# Fitting an antibody to the charged helices of bS16

A charged side chain is comfortable in water, and a binder that covers it must offer something in return. A nonpolar side chain, by contrast, favors being covered. This largely helical site on the bacterial small ribosomal subunit protein bS16 has both kinds, with lysines, aspartates and an arginine lying among isoleucines, valine and alanine.

Target sequence: MVTIRLTRKGMKKAPMYRVVVADSRARRDGRFIENVGVYNPKDPKAIGTLKKDRIDYWISKGAKPSDAVRTLINRVAKAS

Starting antibody Fv: VH: QVQLVQSGAELKKPGSSVKVSCKASGYDLDYLGINWVKQAPGQGLEWIGRIFPEDGDTHYNQDFKDKATLTVDKSTNTAYMELSSLRSEDTAVYYCARGGLTSIGDWGQGTLVTVSS VL: DIQMTQSPSTLSASVGDRVTITCKASENINKYLSWYQQKPGKAPKLLIYGASILQTGVPSRFSGSGSGTDFTLTISSLQPDDFATYYCGQTYKSPSTFGQGTKVEVK

A model of the two together, with the target as the first chain:
Amino acid sequence: MVTIRLTRKGMKKAPMYRVVVADSRARRDGRFIENVGVYNPKDPKAIGTLKKDRIDYWISKGAKPSDAVRTLINRVAKAS
Amino acid sequence: QVQLVQSGAELKKPGSSVKVSCKASGYDLDYLGINWVKQAPGQGLEWIGRIFPEDGDTHYNQDFKDKATLTVDKSTNTAYMELSSLRSEDTAVYYCARGGLTSIGDWGQGTLVTVSS
Amino acid sequence: DIQMTQSPSTLSASVGDRVTITCKASENINKYLSWYQQKPGKAPKLLIYGASILQTGVPSRFSGSGSGTDFTLTISSLQPDDFATYYCGQTYKSPSTFGQGTKVEVK
Repeated sequence: MVTIRLTRKGMKKAPMYRVVVADSRARRDGRFIENVGVYNPKDPKAIGTLKKDRIDYWISKGAKPSDAVRTLINRVAKAS
Repeated sequence: QVQLVQSGAELKKPGSSVKVSCKASGYDLDYLGINWVKQAPGQGLEWIGRIFPEDGDTHYNQDFKDKATLTVDKSTNTAYMELSSLRSEDTAVYYCARGGLTSIGDWGQGTLVTVSS
Repeated sequence: DIQMTQSPSTLSASVGDRVTITCKASENINKYLSWYQQKPGKAPKLLIYGASILQTGVPSRFSGSGSGTDFTLTISSLQPDDFATYYCGQTYKSPSTFGQGTKVEVK
């Protein structure tokens, strides 16, 4: 099953996340299929770095967002 | 497979109200919004608004904010649109449609609402 | 509100023709433009999103291009199934808005 989830990329006191498409059996910080954005929880403006068309594409192919990604996607959708 | 199935056609008198349902299957209502679109006879498409089922948040086209009320029942996976104080210009086919980040995607089959004296 | 203007309003064509429909936004909408096909008595069907990305199941004779304010839908070789009304729509800014439609009809 293909999922869309967060992986950590930032420092301990400055966390940053990649938003990635991955196989659900892959380790959280392991291989992924595609990077579809960056999320900085301390900077709401970082929401604008999502690759919206790539996220829409993968959802159309049956990818399942994690709970955290679902909340993020909904927040981005509301900003438009 | 995503399906949006809407309630049947309605014949209403002026001044009454109507509630149109939109039941989703194969679609997780907890992400992205459900859009509602009006198409009057022989006319184009007009966006009414959208509701985000995760938290019930709504966004309305200003032209419809006093006409339409959008709700969702997550336990039945069903979105609703209520139209109040119906008038003849409210006669139209009303669609629900799944939202995306860049598009309005899968559409229900439409519900004809006819307002006639 | 962002106005979407399609041209032409009506287009007469024969099977096999190359068909081009244009859509102009009153302000920059980046690439947040979709194309829809609608046949009488049916719901609109999403053909293209993100200006140029084909929706799953849409034949490859359909293509979209453009960004900013000027967008084009092209049907490379019109088929009998393609006689319909086409709409563009933007999801860049609320309220979402649609073009007035282009009817593609038999010549």

The structures here are computed, and each outcome is inferred from how a predicted interface scores, with nothing measured. H: and L: mark the antibody's heavy and light chains, numbered sequentially along each, while target residues have no prefix. Every variant is built on the running best and compared with it.

## CDR-H3 and the light chain, around K52 to D56

The first substitution is H:G100L, at a CDR-H3 glycine that only grazes D56. Predicted binding is stronger, and this variant becomes the running best. The leucine rests against D56, probably filling space that glycine leaves empty.

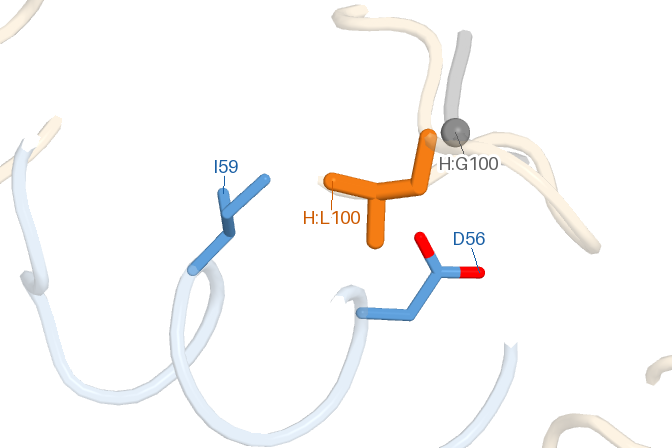
H:G100L beside D56 and I59, with the old side chain in gray, the new one in orange and target residues in blue. These views use one predicted model apiece and draw its polar contacts as dashes; the discussion ignores those that don't recur across predictions.

H:L100G/L:I53D takes that leucine away from D56 and replaces a CDR-L2 isoleucine lying against D53. The pair scores below the running best and is dropped. Glycine again has little contact with D56, and the new aspartate sits near D53, where like charges should repel. Losing the leucine could explain the decline by itself, so the aspartate's share is unknown.

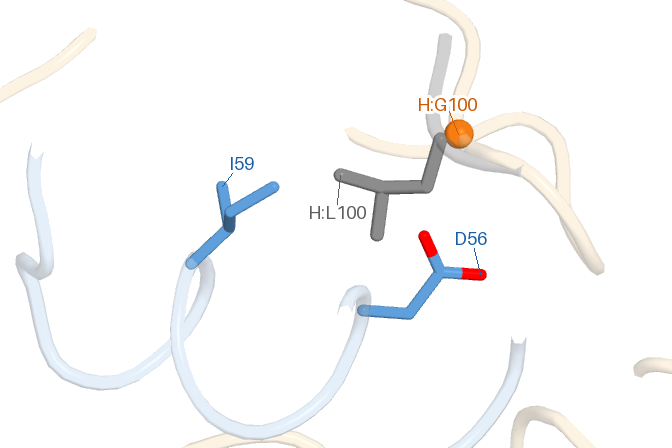
H:L100G with target residues D56 and I59.

In CDR-L1, L:Y32P replaces a tyrosine that lies along K52 and hydrogen bonds to it. The change is predicted to be neutral and is not kept. Proline makes no lasting contact with the target, which suggests that the tyrosine's hold on K52 is dispensable.

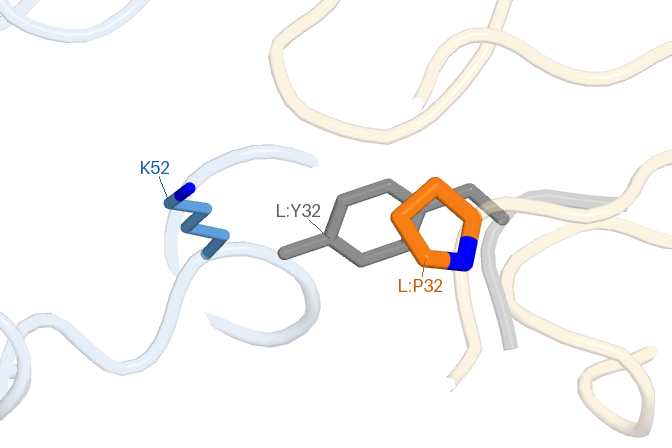
L:Y32P with target residue K52.

## The heavy-chain loops, from D56 to K78

H:E54D shortens a CDR-H2 glutamate that leans on R70, forms a salt bridge with it and hydrogen bonds to T71 and N74. The modelled interface improves, giving a new running best. Aspartate nestles against N74, keeps that hydrogen bond and pairs with K78 instead. Meanwhile H:D30 picks up a salt bridge to R70, and H:D57 loses its own to K78. The shorter acid may allow a better pairing of charges across both loops.

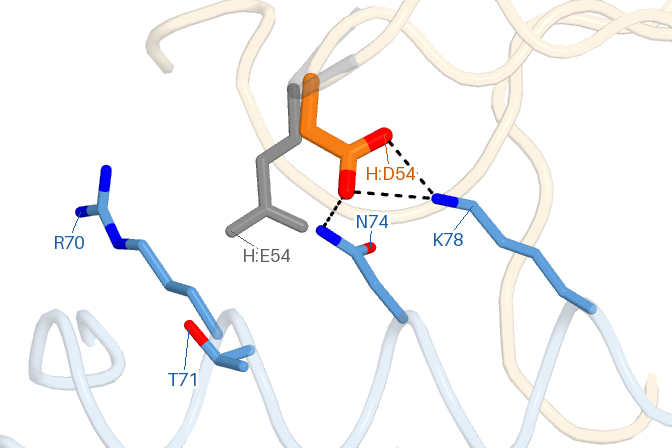
H:E54D among R70, T71, N74 and K78.

The CDR-H1 leucine removed by H:L32G touches I73 with its side chain and hydrogen bonds to N74 through its backbone. Predicted binding is weaker, so the leucine stays. Glycine keeps the backbone bond but leaves I73, as does the neighboring H:Y31, and the H:D30 salt bridge to R70 disappears. Lost nonpolar cover over I73 is the likely cost.

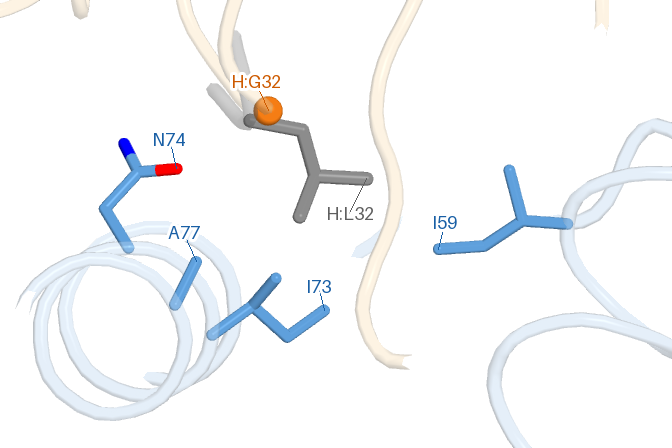
H:L32G with I59, I73, N74 and A77.

H:T102S removes a methyl group from a CDR-H3 threonine that contacts K52 and hydrogen bonds to D56 through both side chain and backbone. This is predicted to be deleterious, and threonine is retained. Serine makes the same contacts, so these do not explain the result. Elsewhere, H:L100 comes away from D56, H:D30 and H:D54 sit less closely against R70 and N74, and L:Y49 settles against D56 and Y57. Threonine's branch may help hold the loop in position.

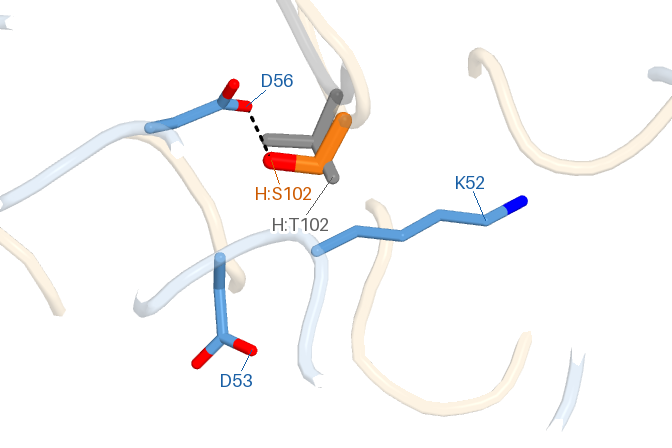
H:T102S with K52, D53 and D56.

H:Y31L/H:S103Y changes a CDR-H1 tyrosine resting on P65, R70 and I73, along with a CDR-H3 serine that just brushes D56. Together they are predicted to be advantageous, and both join the running best. H:L31 keeps the tyrosine's partners and also reaches I59, while H:Y103 lies against D56. H:R50 regains a hydrogen bond to the A77 backbone, although H:D30 lets go of R70 and H:D54 loosens against N74. Leucine may fit the nonpolar patch better, and tyrosine may add useful cover, but their contributions cannot be separated.

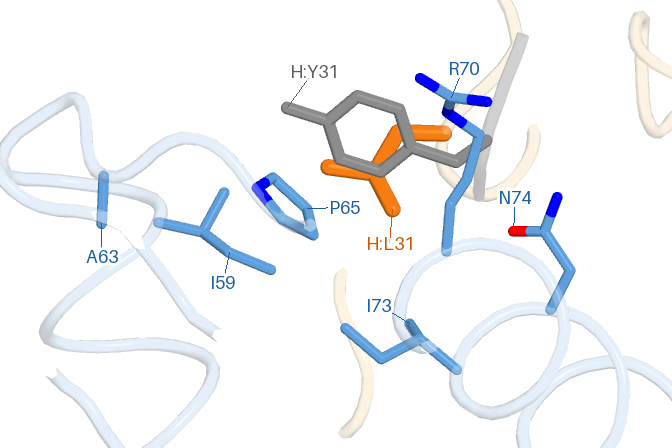
H:Y31L with I59, A63, P65, R70, I73 and N74.

## The polar rim and the light-chain edge

H:D28L replaces a CDR-H1 aspartate that forms a salt bridge with R70. The variant scores level with the running best and is set aside. Leucine finds no stable partner, but H:D30 takes over the bridge, which may compensate. Farther off, H:D57 replaces H:H59 against K78, and H:R50 loses its bond to A77.

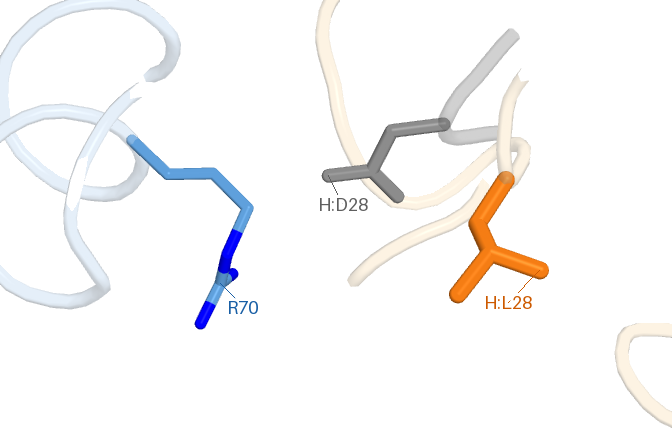
H:D28L with target residue R70.

H:R50S removes the CDR-H2 arginine that hydrogen bonds to the A77 backbone. The substitution is predicted to be tolerated, though it is not adopted. Serine falls short of the target, and L:Y49 gains contact with Y57. The arginine's bond seems to add little.

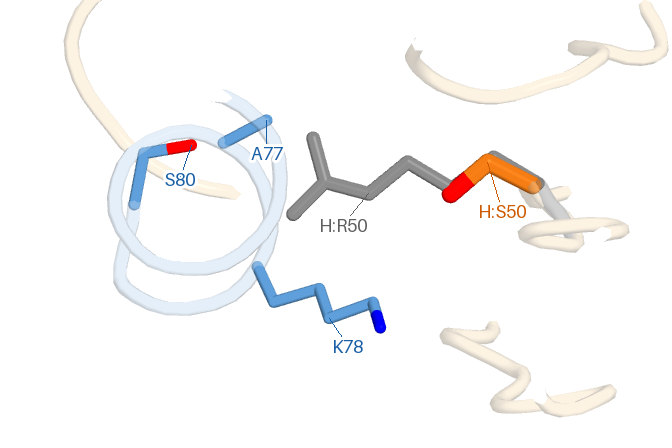
H:R50S with A77, K78 and S80.

L:T56Q lengthens a CDR-L2 threonine that hydrogen bonds to K61. Predicted binding is essentially unchanged, and the running best stands. Glutamine only skims K61, and the salt bridge from L:K31 to D53 also goes. Water may readily replace these polar partners.

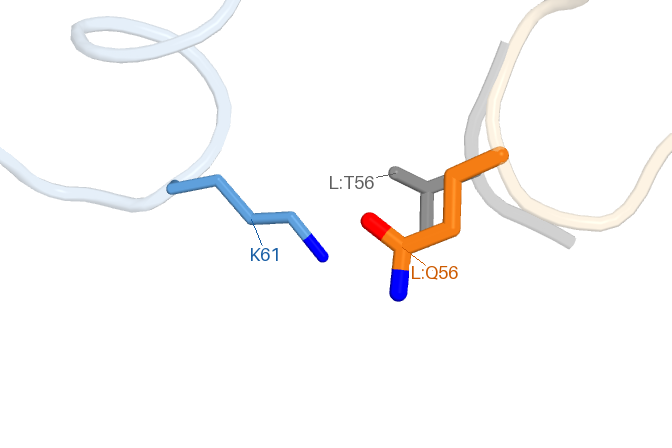
L:T56Q with target residue K61.

H:D57I/L:Y92F makes two marginal positions more hydrophobic: a CDR-H2 aspartate now only faintly in contact with K78, and a CDR-L3 tyrosine that grazes S80. The pair is predicted to be neutral and is not carried forward. Isoleucine has no consistent target contact, and phenylalanine remains at the fringe of S80, so neither appears to bury much.

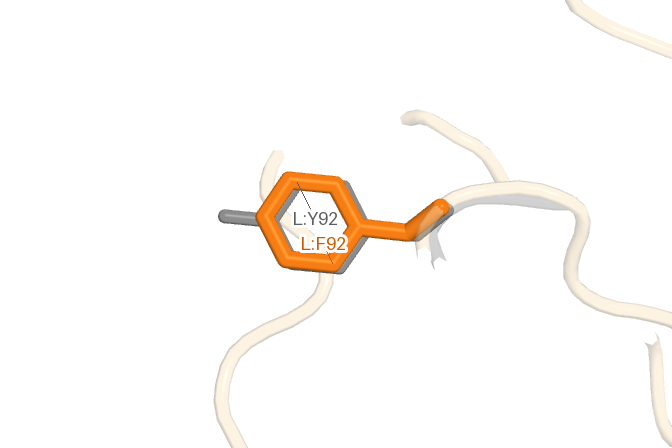
L:Y92F, with no target residue close enough to be drawn.

L:Y49E puts an acid in place of a framework tyrosine that lightly touches D53, D56 and Y57. The modelled interface holds steady, and tyrosine remains. Glutamate does not engage the target, which may spare it repulsion from the aspartates. L:Y32 and L:I53 also lose contact with K52 and D53, again suggesting that this edge contributes little.

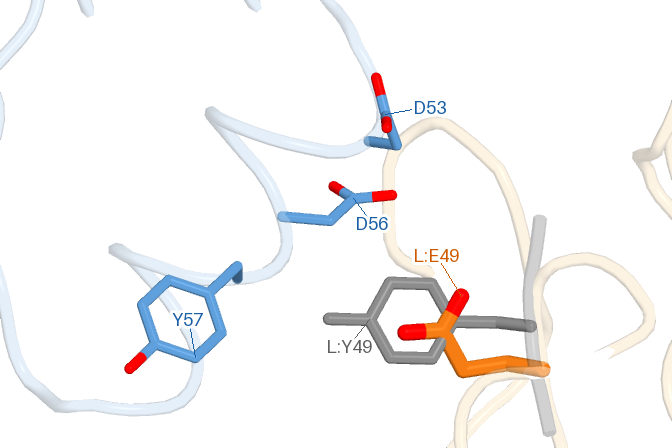
L:Y49E with D53, D56 and Y57.

H:D57E/L:S94L enlarges the aspartate at the margin of K78 and a CDR-L3 serine at the margin of S80. It scores about the same as the running best, so neither substitution is kept. Glutamate now lies against K78 and leucine against S80, but these contacts may be too exposed to matter.

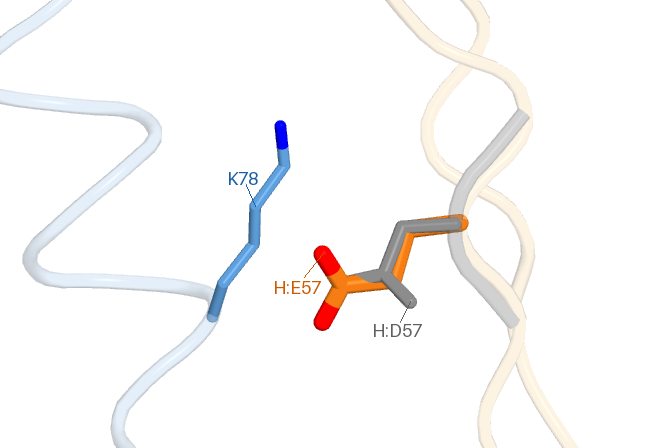
H:D57E with target residue K78.

## CDR-H3 and CDR-H1 across I59 and I73

H:L100V shortens the leucine that now spans D56 and I59. The modelled interface deteriorates, and leucine stays. Valine touches D56 but misses I59. H:L31 also loses I73, H:D28 its bridge to R70 and H:R50 its bond to A77. Since glycine fares worse than leucine too, this position probably needs reach as well as nonpolar character.

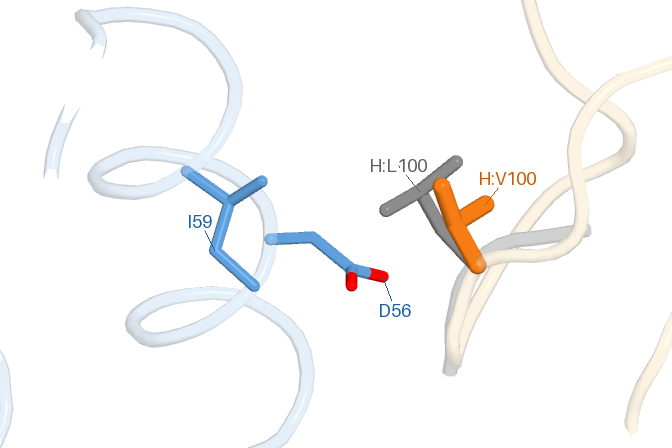
H:L100V with target residues D56 and I59.

H:D28Y/H:L32D replaces both the aspartate paired with R70 and the leucine that covers I73 and bonds to N74 through its backbone. Predicted binding is far weaker, and the variant is discarded. Tyrosine lies against K64 and hydrogen bonds to it, H:D30 takes up R70, and H:R50 releases A77. H:D32 keeps the backbone bond but loses I73. Given the earlier results for H:D28L and H:L32G, a charge beside this nonpolar patch is the likelier cause, although neither substitution is tested alone.

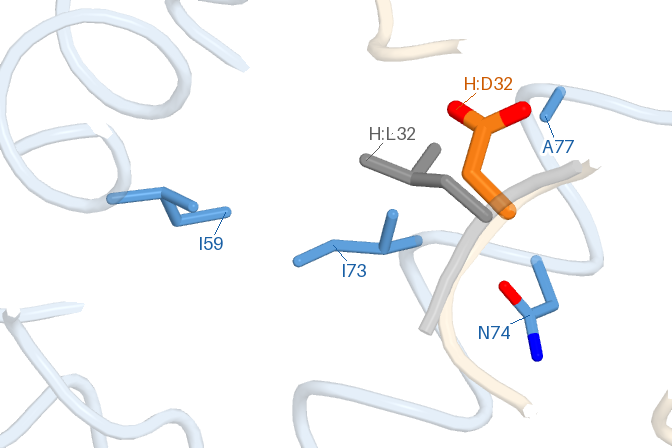
H:L32D with I59, I73, N74 and A77.

## What the bS16 surface asks for

The best design overall carries H:Y31L/H:E54D/H:G100L/H:S103Y. It scores far above the starting antibody, and its interface is predicted with confidence.

Final sequence: VH: QVQLVQSGAELKKPGSSVKVSCKASGYDLDLLGINWVKQAPGQGLEWIGRIFPDDGDTHYNQDFKDKATLTVDKSTNTAYMELSSLRSEDTAVYYCARGLLTYIGDWGQGTLVTVSS VL: DIQMTQSPSTLSASVGDRVTITCKASENINKYLSWYQQKPGKAPKLLIYGASILQTGVPSRFSGSGSGTDFTLTISSLQPDDFATYYCGQTYKSPSTFGQGTKVEVK

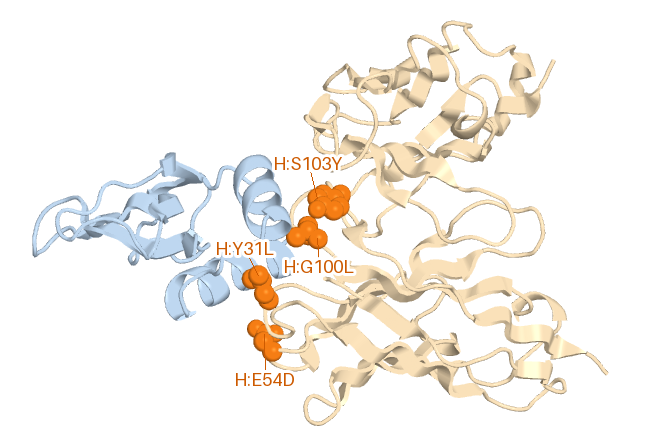
The whole final complex, with the target in pale blue, the binder in pale orange and side chains that differ from the start as orange spheres.

The predictions favor nonpolar cover from the heavy chain over I59 and I73, with leucine at H:32 and H:100. H:L31 extends that cover, though its support comes only jointly with H:Y103 beside D56. H:L101, which contacts K52, I55, I73, V76 and A77, and H:F52, against A77 and K78, look central but are never varied.

Among the polar positions, the predictions prefer threonine to serine at H:102, hydrogen bonded to D56, and aspartate to glutamate at H:54, between N74 and K78. An acid in CDR-H1 can serve R70, apparently from either H:28 or H:30. H:50, H:57 and the light-chain rim mostly tolerate the substitutions tried, without predicted gain.

The changes to avoid, by these predictions, are shortening the side chain at H:32, H:100 or H:102 and, less certainly, placing an acid beside I73 or opposite D53.